# A nanobody against a TipAS antibiotic-recognition domain

The binder covered a mostly helical surface of a TipAS antibiotic-recognition domain-containing protein from Eubacteriales. Aromatic and other nonpolar side chains made up much of this surface, with charged and polar residues among them. The binder was a 118-residue nanobody that met it with all three CDR loops and part of its framework.

Target sequence: MGEELLEVLNAAFQAGDPAGDLAQEAVKLHRQWLSYYWHSYSKEAHIGLAQMYVDDERFRAYYDQKQPGTAAFLRDAVLVFAGKKK

Starting nanobody: QVQLQESGGGLVQAGGSLRLSCAASAAISSLVLTGWYRQAPGKERAAAAAASGSGATFAADSVKGRFTISRDNAKNTVYLQMNSLKPEDTAVYYCAAASSPGSLADYWGQGTQVTVSS

Computed backbone of the complex, before any changes:
């Protein structure tokens, strides 16, 4: 599950469009994983978690392990998903 | 193996405040995420608030602005300050922690009851 998310996310980052189909697929996979822990979905909580991945060095390193900037790309894709960006 | 023990729950009137504590058996600096979940009567357990090792936080919409999470590394303790409590905040509150960025919760406390009377 986490491995599939990271693979899709890294491919989406190479395509470079946080609003693109592959980036939005990555966000849906992330949301599916969150449903194991969160029984009601909150756009603001999802945004907050994605921003924490950028702000916290250990979370950032996990997502950036193949490509620097991947955590920020996920955060931007989540913002698009939530209707807060482009 | 990390043990988590909650304390500070109890009965409080609506509009009141409580501070929950969660003591950890290991250094909380080694935990990438610490947080609080709650389970209201007849409902599934849901996330309330969490904090990373760097101090970044997030909270559920229902508690945002009212609940504040903090960490004290010297005491190996995580706190949840709950202000402006409402009857719908009545729940068992669980401390949770993750040791890996690939998880949101690997360890759980036993829970502490918070009851908010109207």
């Amino acid at each position: 599950m986490g491995e599939e998310l990271l693979e899709v996310l890294n491919a989406a980052f190479q395509a470079g469009d946080p609003a693109g189909d592959l980036a939005q697929e990555a966000v849906k996979l992330h949301r599916q994983w969150l449903s194991y822990y969160w029984h009601s979905y909150s756009k603001e909580a999802h945004i907050g978690l994605a921003q924490m991945y950028v702000d916290d060095e250990r979370f950032r390193a996990y997502y950036d392990q193949k490509q620097p900037g991947t955590a920020a790309f996920l955060r931007d894709a989540v913002l698009v998903f939530a209707g807060k960006k482009k | 193996q990390v043990q988590l023990q909650e304390s500070g729950g109890g009965l409080v009137q609506a509009g009141g405040s409580l501070r929950l504590s969660c003591a950890a058996s290991a250094a909380i600096s080694s935990l990438v995420l610490t947080g609080w979940y709650r389970q209201a009567p007849g409902k599934e357990r849901a996330a309330a608030a969490a904090a990373s090792g760097s101090g970044a936080t997030f909270a559920a919409d229902s508690v945002k602005g009212r609940f504040t999470i903090s960490r004290d590394n010297a005491k190996n303790t995580v706190y949840l300050q709950m202000n402006s409590l409402k009857p719908e905040d009545t729940a068992v509150y669980y401390c949770a922690a993750a040791s890996s960025p690939g998880s949101l919760a690997d360890y759980w406390g036993q829970g502490t009851q918070v009851t908010v009377s109207s």

All structures and binding effects described here were predicted by computation, and none was measured at the bench. Residues are numbered sequentially along each chain, not by an antibody scheme, and mutations always refer to the binder. Each variant was made from, and compared with, the best design so far, called the reference.

## CDR1 and its neighbouring loops

Val32→Asp + Ser52→Arg greatly reduced predicted binding, and the variant could not be placed reliably on the target. In the reference, Val32 of CDR1 lay against target Arg58 and Phe59, while Ser52 of CDR2 touched target Met52 and hydrogen-bonded to target Asp56. Each new charge had a possible partner nearby, but burying a carboxylate beside a ring, or fitting arginine into a serine's space, may have cost too much. The two effects could not be separated.

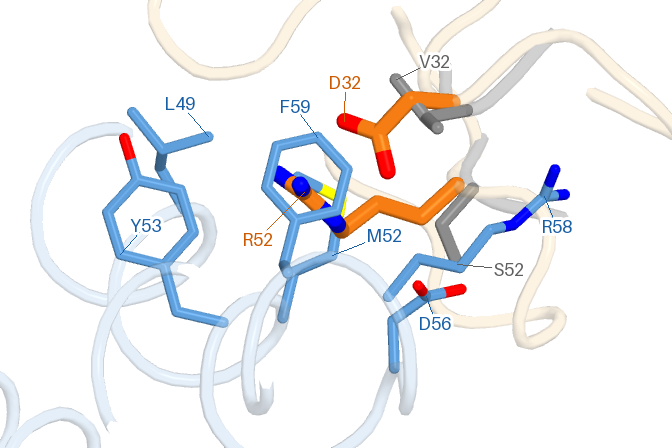
Ser52→Arg and Val32→Asp laid onto the reference pose, with old side chains in gray, new ones in orange and target residues, including Met52, Asp56, Arg58 and Phe59, in blue. Dashes in these pictures mark polar contacts in a single prediction; some don't hold up in repeat predictions, and the text doesn't count them.

Leu31→Phe + Pro101→Asp was predicted to be severely damaging and also gave no dependable pose. Leu31 of CDR1 had only grazed target Arg58, whereas Pro101 of CDR3 had rested on target Phe59 and Tyr62. Proline offers aromatic rings a compact nonpolar surface and stiffens its loop. Aspartate does neither, which makes it the likelier cause, although it was not tested alone.

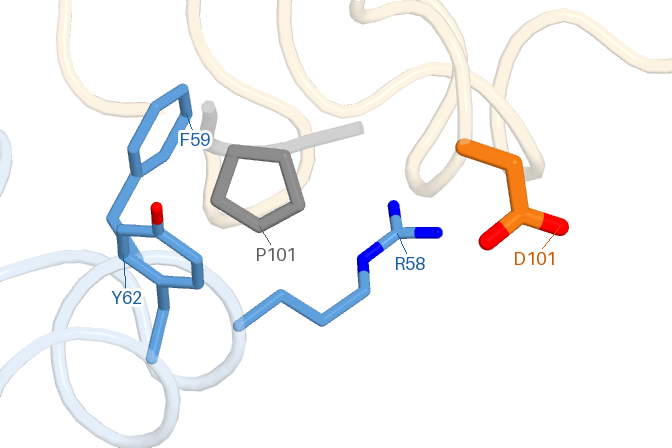
Pro101→Asp laid onto the reference pose, near target Arg58, Phe59 and Tyr62.

With Leu33→Trp + Ser54→Thr, the nanobody was expected to be a weaker binder. Trp33 in CDR1 kept the leucine's contacts with target Met52 and Phe59 and also reached target Leu49. In CDR2, Thr54 still hydrogen-bonded to target Asp56 but lost the serine's backbone bond to it, and binder Ser52 and Gly53 lost their bonds to the same aspartate. Either larger side chain could have nudged the loop away.

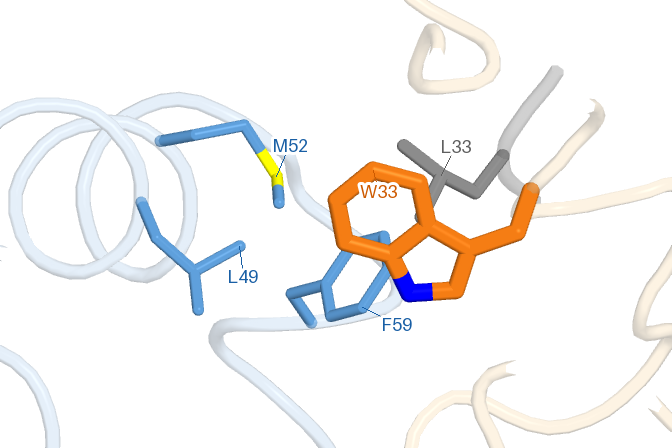
Leu33→Trp beside target Leu49, Met52 and Phe59.

## The aromatic residues facing CDR2 and CDR3

Phe58→Leu + Gly102→Arg left predicted binding essentially unchanged. Binder Phe58 in CDR2 had covered target Trp38, Gly48, Leu49 and Met52, and leucine kept all of these except Trp38. In CDR3, Gly102 had just brushed target Trp33 and Tyr62, and arginine now lay against Tyr62. The patch under binder position 58 seemed not to require an aromatic ring.

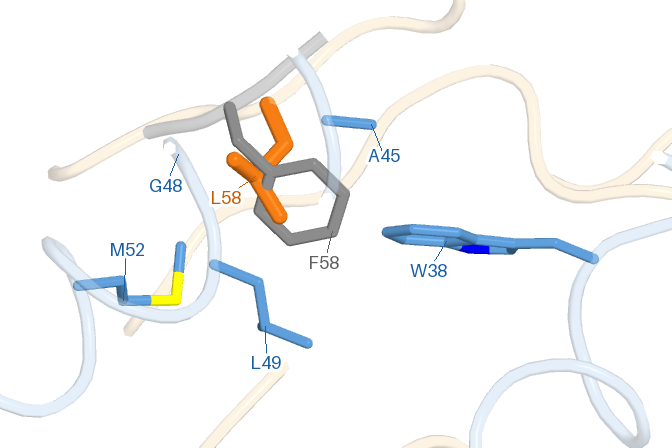
Phe58→Leu among target Trp38, Ala45, Gly48, Leu49 and Met52.

Gly102→Arg on its own was predicted to be tolerated, with no clear gain. The arginine again reached target Tyr62, but that extra contact apparently bought little. The result also suggested that the leucine in the previous variant had been roughly neutral. The starting design remained the reference.

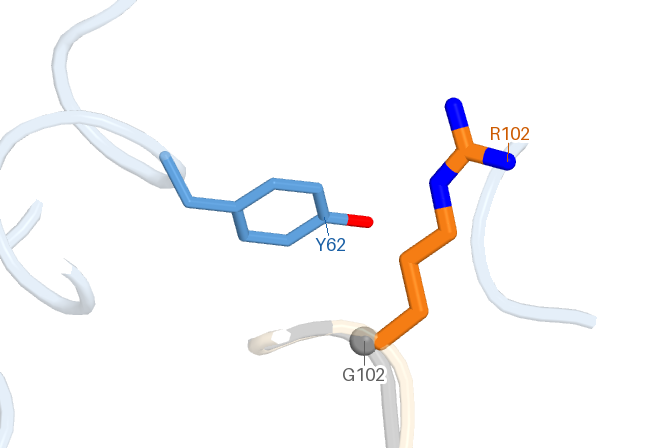
Gly102→Arg next to target Tyr62.

Leu104→Gln improved predicted binding and was carried forward. This CDR3 leucine had sat among target Trp33, Tyr37 and Leu49. Glutamine kept the first two, exchanged Leu49 for Leu34 and formed a hydrogen bond to target Trp38, so its amide probably satisfied a polar group within an otherwise greasy site. Nearby, binder Ala46 met target His39, and binder Ala47 made a backbone-to-backbone hydrogen bond with target Tyr37. The gain came even though binder Leu33 lost its packing and binder Ser52 its bond to target Asp56.

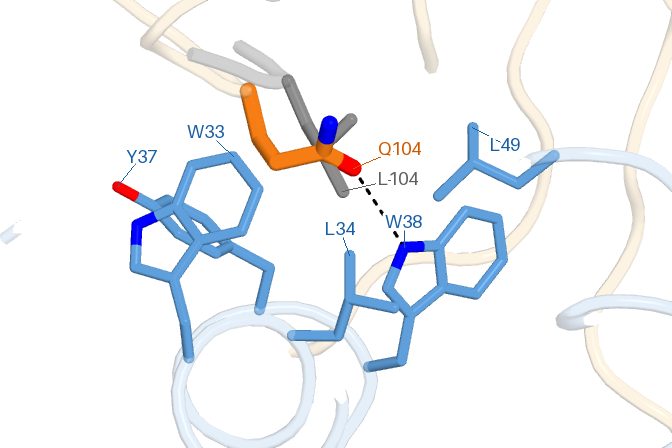
Leu104→Gln among target Trp33, Leu34, Tyr37, Trp38 and Leu49.

## The CDR1 and CDR3 contacts

Ser30→Leu + Val32→Phe ranked far worse, and no trustworthy complex emerged. Ser30 had been at the fringe of target Arg58, while Val32 fitted against target Arg58 and Phe59. Phenylalanine preserved the nonpolar character of position 32, so its bulk was a plausible problem, though the leucine may have contributed.

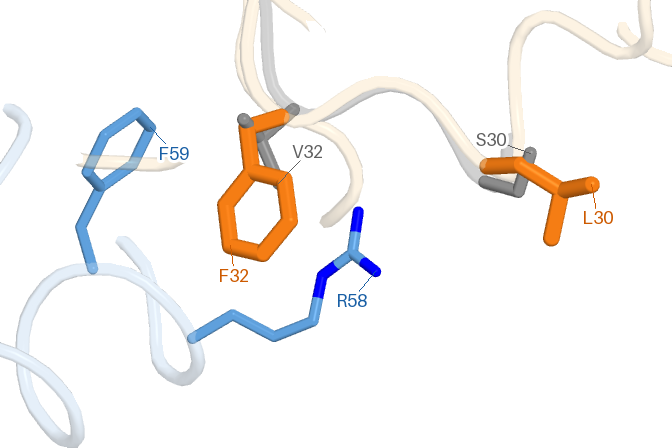
Val32→Phe and Ser30→Leu near target Arg58 and Phe59.

Ser103→Thr + Gln104→Leu reduced predicted binding. Like the serine before it, Thr103 made only glancing contact with the target. The restored leucine touched target Trp33, Tyr37, Trp38 and Leu49 but could not hydrogen-bond to Trp38, and the contacts gained by binder Ala46 and Ala47 disappeared. This looked largely like a reversal of the glutamine's benefit.

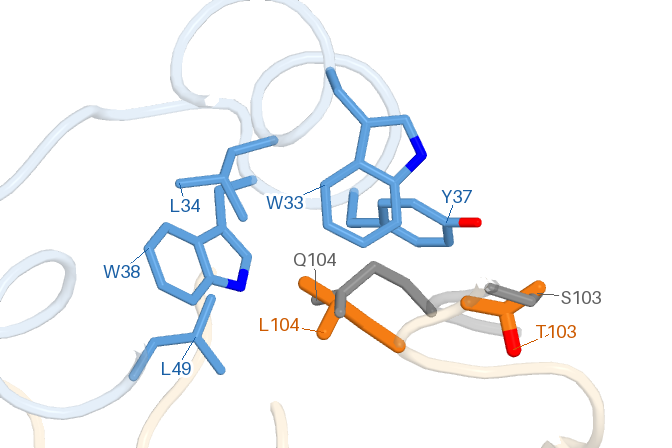
Gln104→Leu and Ser103→Thr beside target Trp33, Leu34, Tyr37, Trp38 and Leu49.

Val32→Tyr + Ser103→Asn was expected to give a much weaker binder, and its position on the target was uncertain. Ser103 had scarcely reached target Trp33, so the lost fit of Val32 against target Arg58 and Phe59 was the more likely explanation. Aspartate, phenylalanine and tyrosine at position 32 had all accompanied a large drop, though always alongside a second mutation.

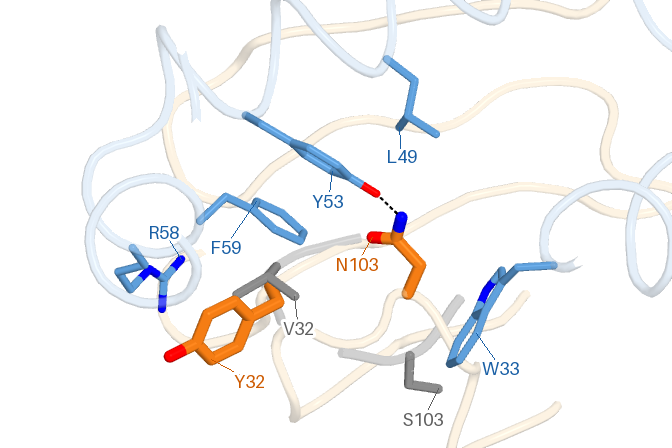
Val32→Tyr and Ser103→Asn with target Trp33, Leu49, Tyr53, Arg58 and Phe59.

Ala59→Phe + Ser103→Thr was predicted to be advantageous, and both mutations entered the reference. Thr103 formed a hydrogen bond to target Tyr37, which the serine had lacked in the previous reference. Binder Phe59 in CDR2, like the alanine, only skimmed target Trp38. Framework hydrogen bonds from Arg45 to target His39 and from Asp61 to target Ser42 were lost. The threonine's bond may have helped, but it had not formed in the earlier Thr103 variant, and neither mutation could be given the credit alone.

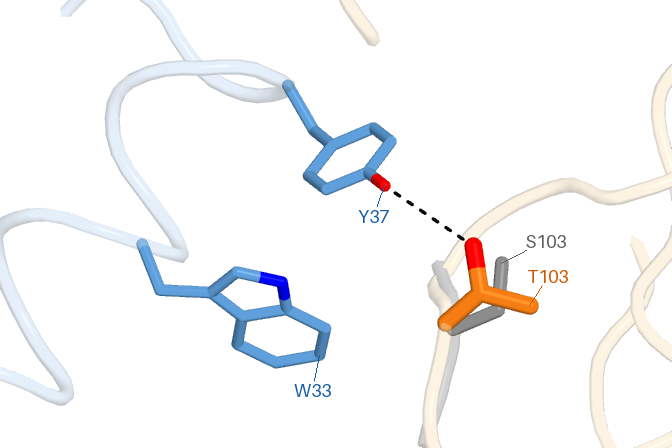
Ser103→Thr near target Trp33 and Tyr37.

## CDR2 and the surface from target Ala45 to Arg58

Ser29→Trp + Gly53→Tyr sharply reduced predicted binding. Position 29 in CDR1 kept its backbone hydrogen bond to target Arg58, and the tryptophan added no contact. Gly53 had been at the margin of target Asp56 and Arg58, and the tyrosine leaned on Arg58. Framework contacts with target His39 and Ser42 even returned, so the contacts did not explain the drop. Strain from replacing a glycine in the CDR2 turn was one possibility.

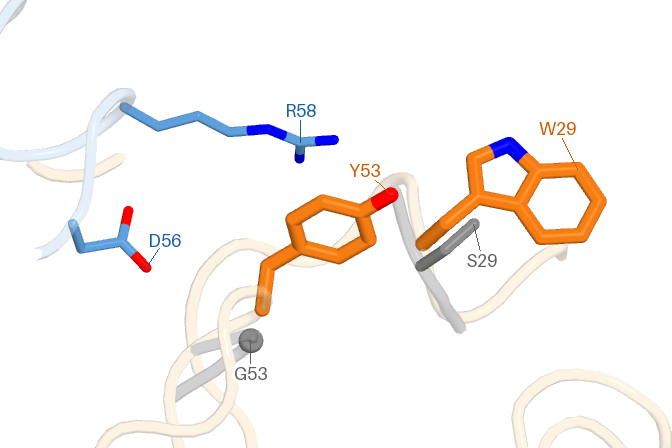
Gly53→Tyr and Ser29→Trp near target Asp56 and Arg58.

Ala56→Asn ranked worse than the reference. Both side chains touched target Met52, and the asparagine made no hydrogen bond to the target. An amide held against a nonpolar residue gives up some of its water, and without a partner it probably gained nothing in return.

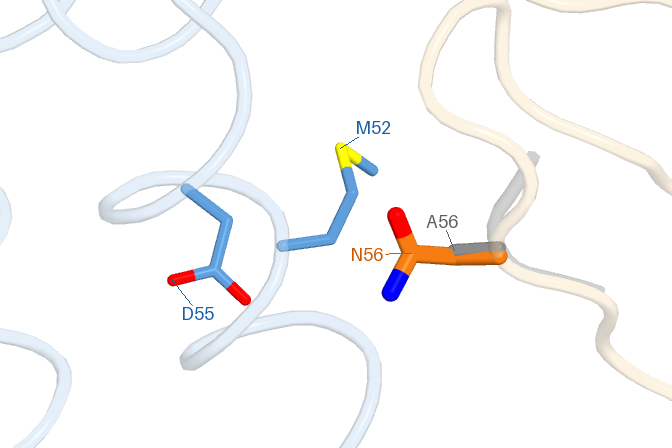
Ala56→Asn beside target Met52 and Asp55.

Ala56→Asn + Phe58→Val was expected to be a stronger binder and became the reference. This time Asn56 hydrogen-bonded to target Asp55 while staying against target Met52. Val58 kept the phenylalanine's contacts with target Trp38, Gly48 and Leu49, gave up Met52 and gained Ala45. Binder Leu33 regained target Met52, Ser52 settled against target Asp56 and Asp61 bonded to target Ser42, although Thr103 lost its bond to target Tyr37.

Since the asparagine alone had ranked worse, the valine made the difference in this setting. The smaller side chain may have let CDR2 shift enough for the amide to find a partner. Valine was not tested without the asparagine.

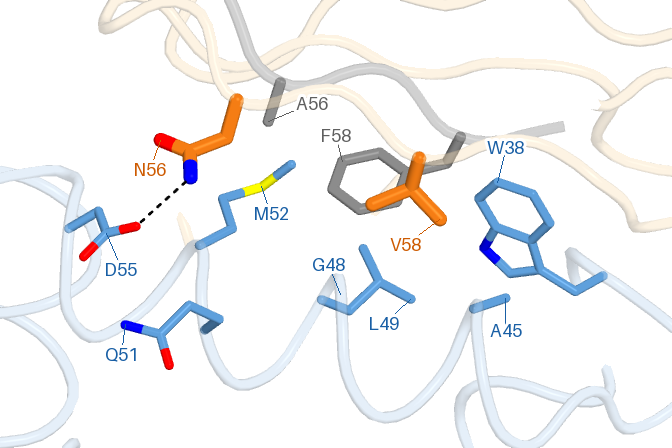
Phe58→Val and Ala56→Asn along target Trp38, Ala45, Gly48, Leu49, Met52 and Asp55.

## CDR3 and the rim of the interface

Thr103→Leu was predicted to be damaging. Both residues made only marginal contact with target Trp33, and the one gain was between binder Pro101 and target Arg58. The contacts offered no clear reason, though a nonpolar side chain with little to bury itself against may have suited this position poorly.

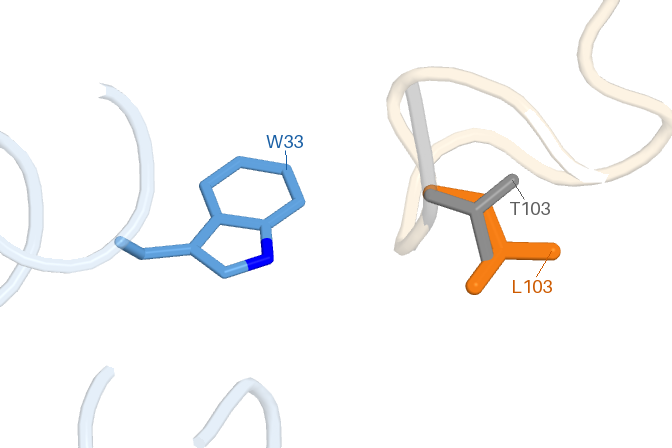
Thr103→Leu near target Trp33.

Predicted binding was also reduced by Gly102→Ile. The glycine had lain lightly against target Met1, Trp33 and Tyr62. Isoleucine made fuller contact with Tyr62, binder Ala60 reached target Trp38, and Thr103 recovered its bond to target Tyr37, yet these did not yield a net gain. Because arginine had been tolerated here, size alone was an unlikely cause. Isoleucine's branch next to the backbone may have restricted the loop.

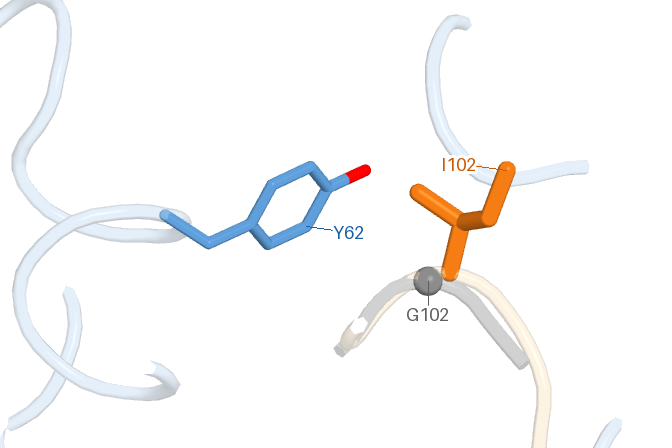
Gly102→Ile next to target Tyr62.

Asn56→Gly + Gly102→Lys ranked far worse. Glycine lost the hydrogen bond to target Asp55 and most of the contact with target Met52, while lysine lay against target Tyr62 much as arginine had. New backbone bonds from binder Ser30 to target Arg58 and from binder Gly53 to target Asp56 did not compensate. Given the earlier neutral arginine, the loss at position 56 was the more probable cause, but it was not isolated.

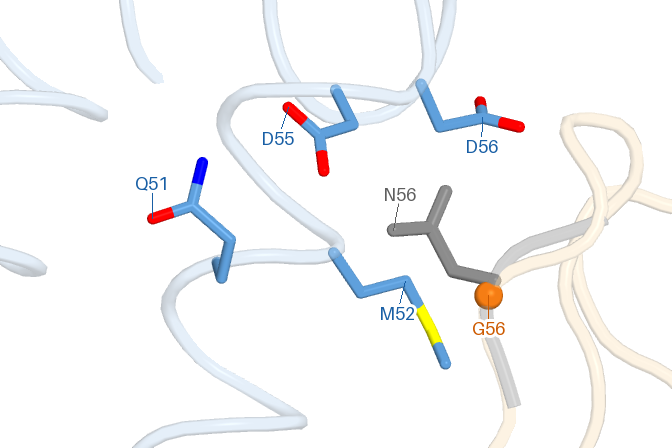
Asn56→Gly near target Gln51, Met52, Asp55 and Asp56.

Asn56→Ala + Gln104→Leu was expected to be a far weaker binder. Alanine still touched target Met52 but could not bond to target Asp55. Leucine kept target Trp33 and Tyr37 while losing Leu34 and the hydrogen bond to Trp38. Removing both amides probably explained the size of the drop, although their shares were unknown.

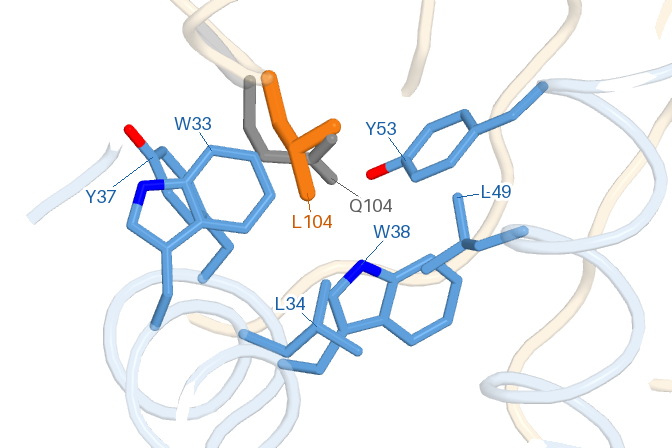
Gln104→Leu among target Trp33, Leu34, Tyr37, Trp38, Leu49 and Tyr53.

Thr103→Arg left predicted binding about where it was, and the threonine was retained. Arginine only brushed target Trp33, and binder Pro101 reached target Arg58, just as with leucine. The differing outcomes would fit a solvent-exposed position that accepts a long polar side chain more readily than a greasy one.

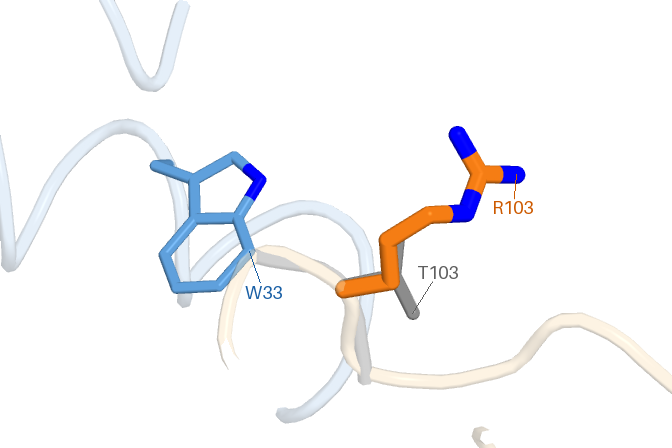
Thr103→Arg near target Trp33.

Gln104→Phe reduced predicted binding. The ring touched target Trp33, Leu34, Tyr37, Trp38 and Leu49, a broader spread than glutamine's, but it could not hydrogen-bond to Trp38. As with leucine, nonpolar contact seemed a poor substitute for that bond.

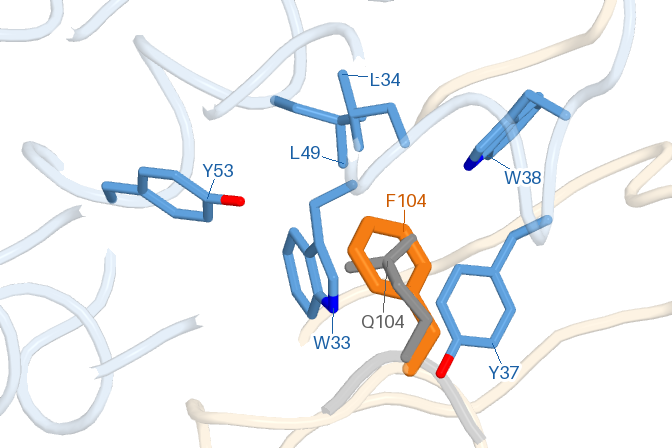
Gln104→Phe among target Trp33, Leu34, Tyr37, Trp38, Leu49 and Tyr53.

## The interface as a whole

The best design carried Ala56→Asn + Phe58→Val + Ala59→Phe + Ser103→Thr + Leu104→Gln. It ranked far better than the starting nanobody, and its interface was predicted with confidence.

Final nanobody: QVQLQESGGGLVQAGGSLRLSCAASAAISSLVLTGWYRQAPGKERAAAAAASGSGNTVFADSVKGRFTISRDNAKNTVYLQMNSLKPEDTAVYYCAAASSPGTQADYWGQGTQVTVSS

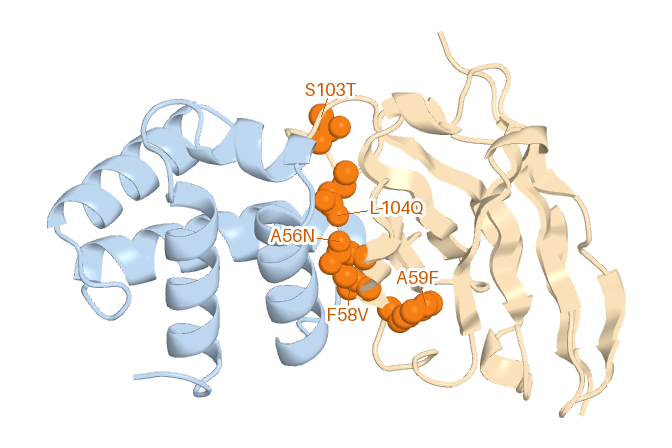
The final complex, with the target in pale blue, the binder in pale orange and side chains that differ from the start as orange spheres.

The predictions favored compact nonpolar side chains on the target's hydrophobic surface, together with polar groups that had a definite partner. The clearest case was binder Gln104, which lay among target Trp33, Leu34 and Tyr37, hydrogen-bonded to target Trp38 and outranked both leucine and phenylalanine. In CDR2, the favored arrangement paired Asn56, bonded to target Asp55, with Val58 on the patch of target Trp38, Ala45, Gly48 and Leu49. Binder Phe59 and Thr103 helped as a pair, although neither made substantial contact in the final model.

The predictions also favored keeping binder Val32, Leu33 and Pro101 around target Phe59, and the small Ser52, Gly53 and Ser54 beside target Asp56, although these positions were only changed in double mutants. The framework contributed untested contacts with target Tyr37, Trp38 and His39, and a salt bridge from binder Lys64 to target Glu44.

The changes to avoid, by these predictions, were bulk or charge at binder position 32, larger residues in the CDR2 turn, an amide left without a partner, and the loss of one that had found its partner. At the rim, binder positions 102 and 103 tolerated arginine, but isoleucine at 102 and leucine at 103 were disfavored.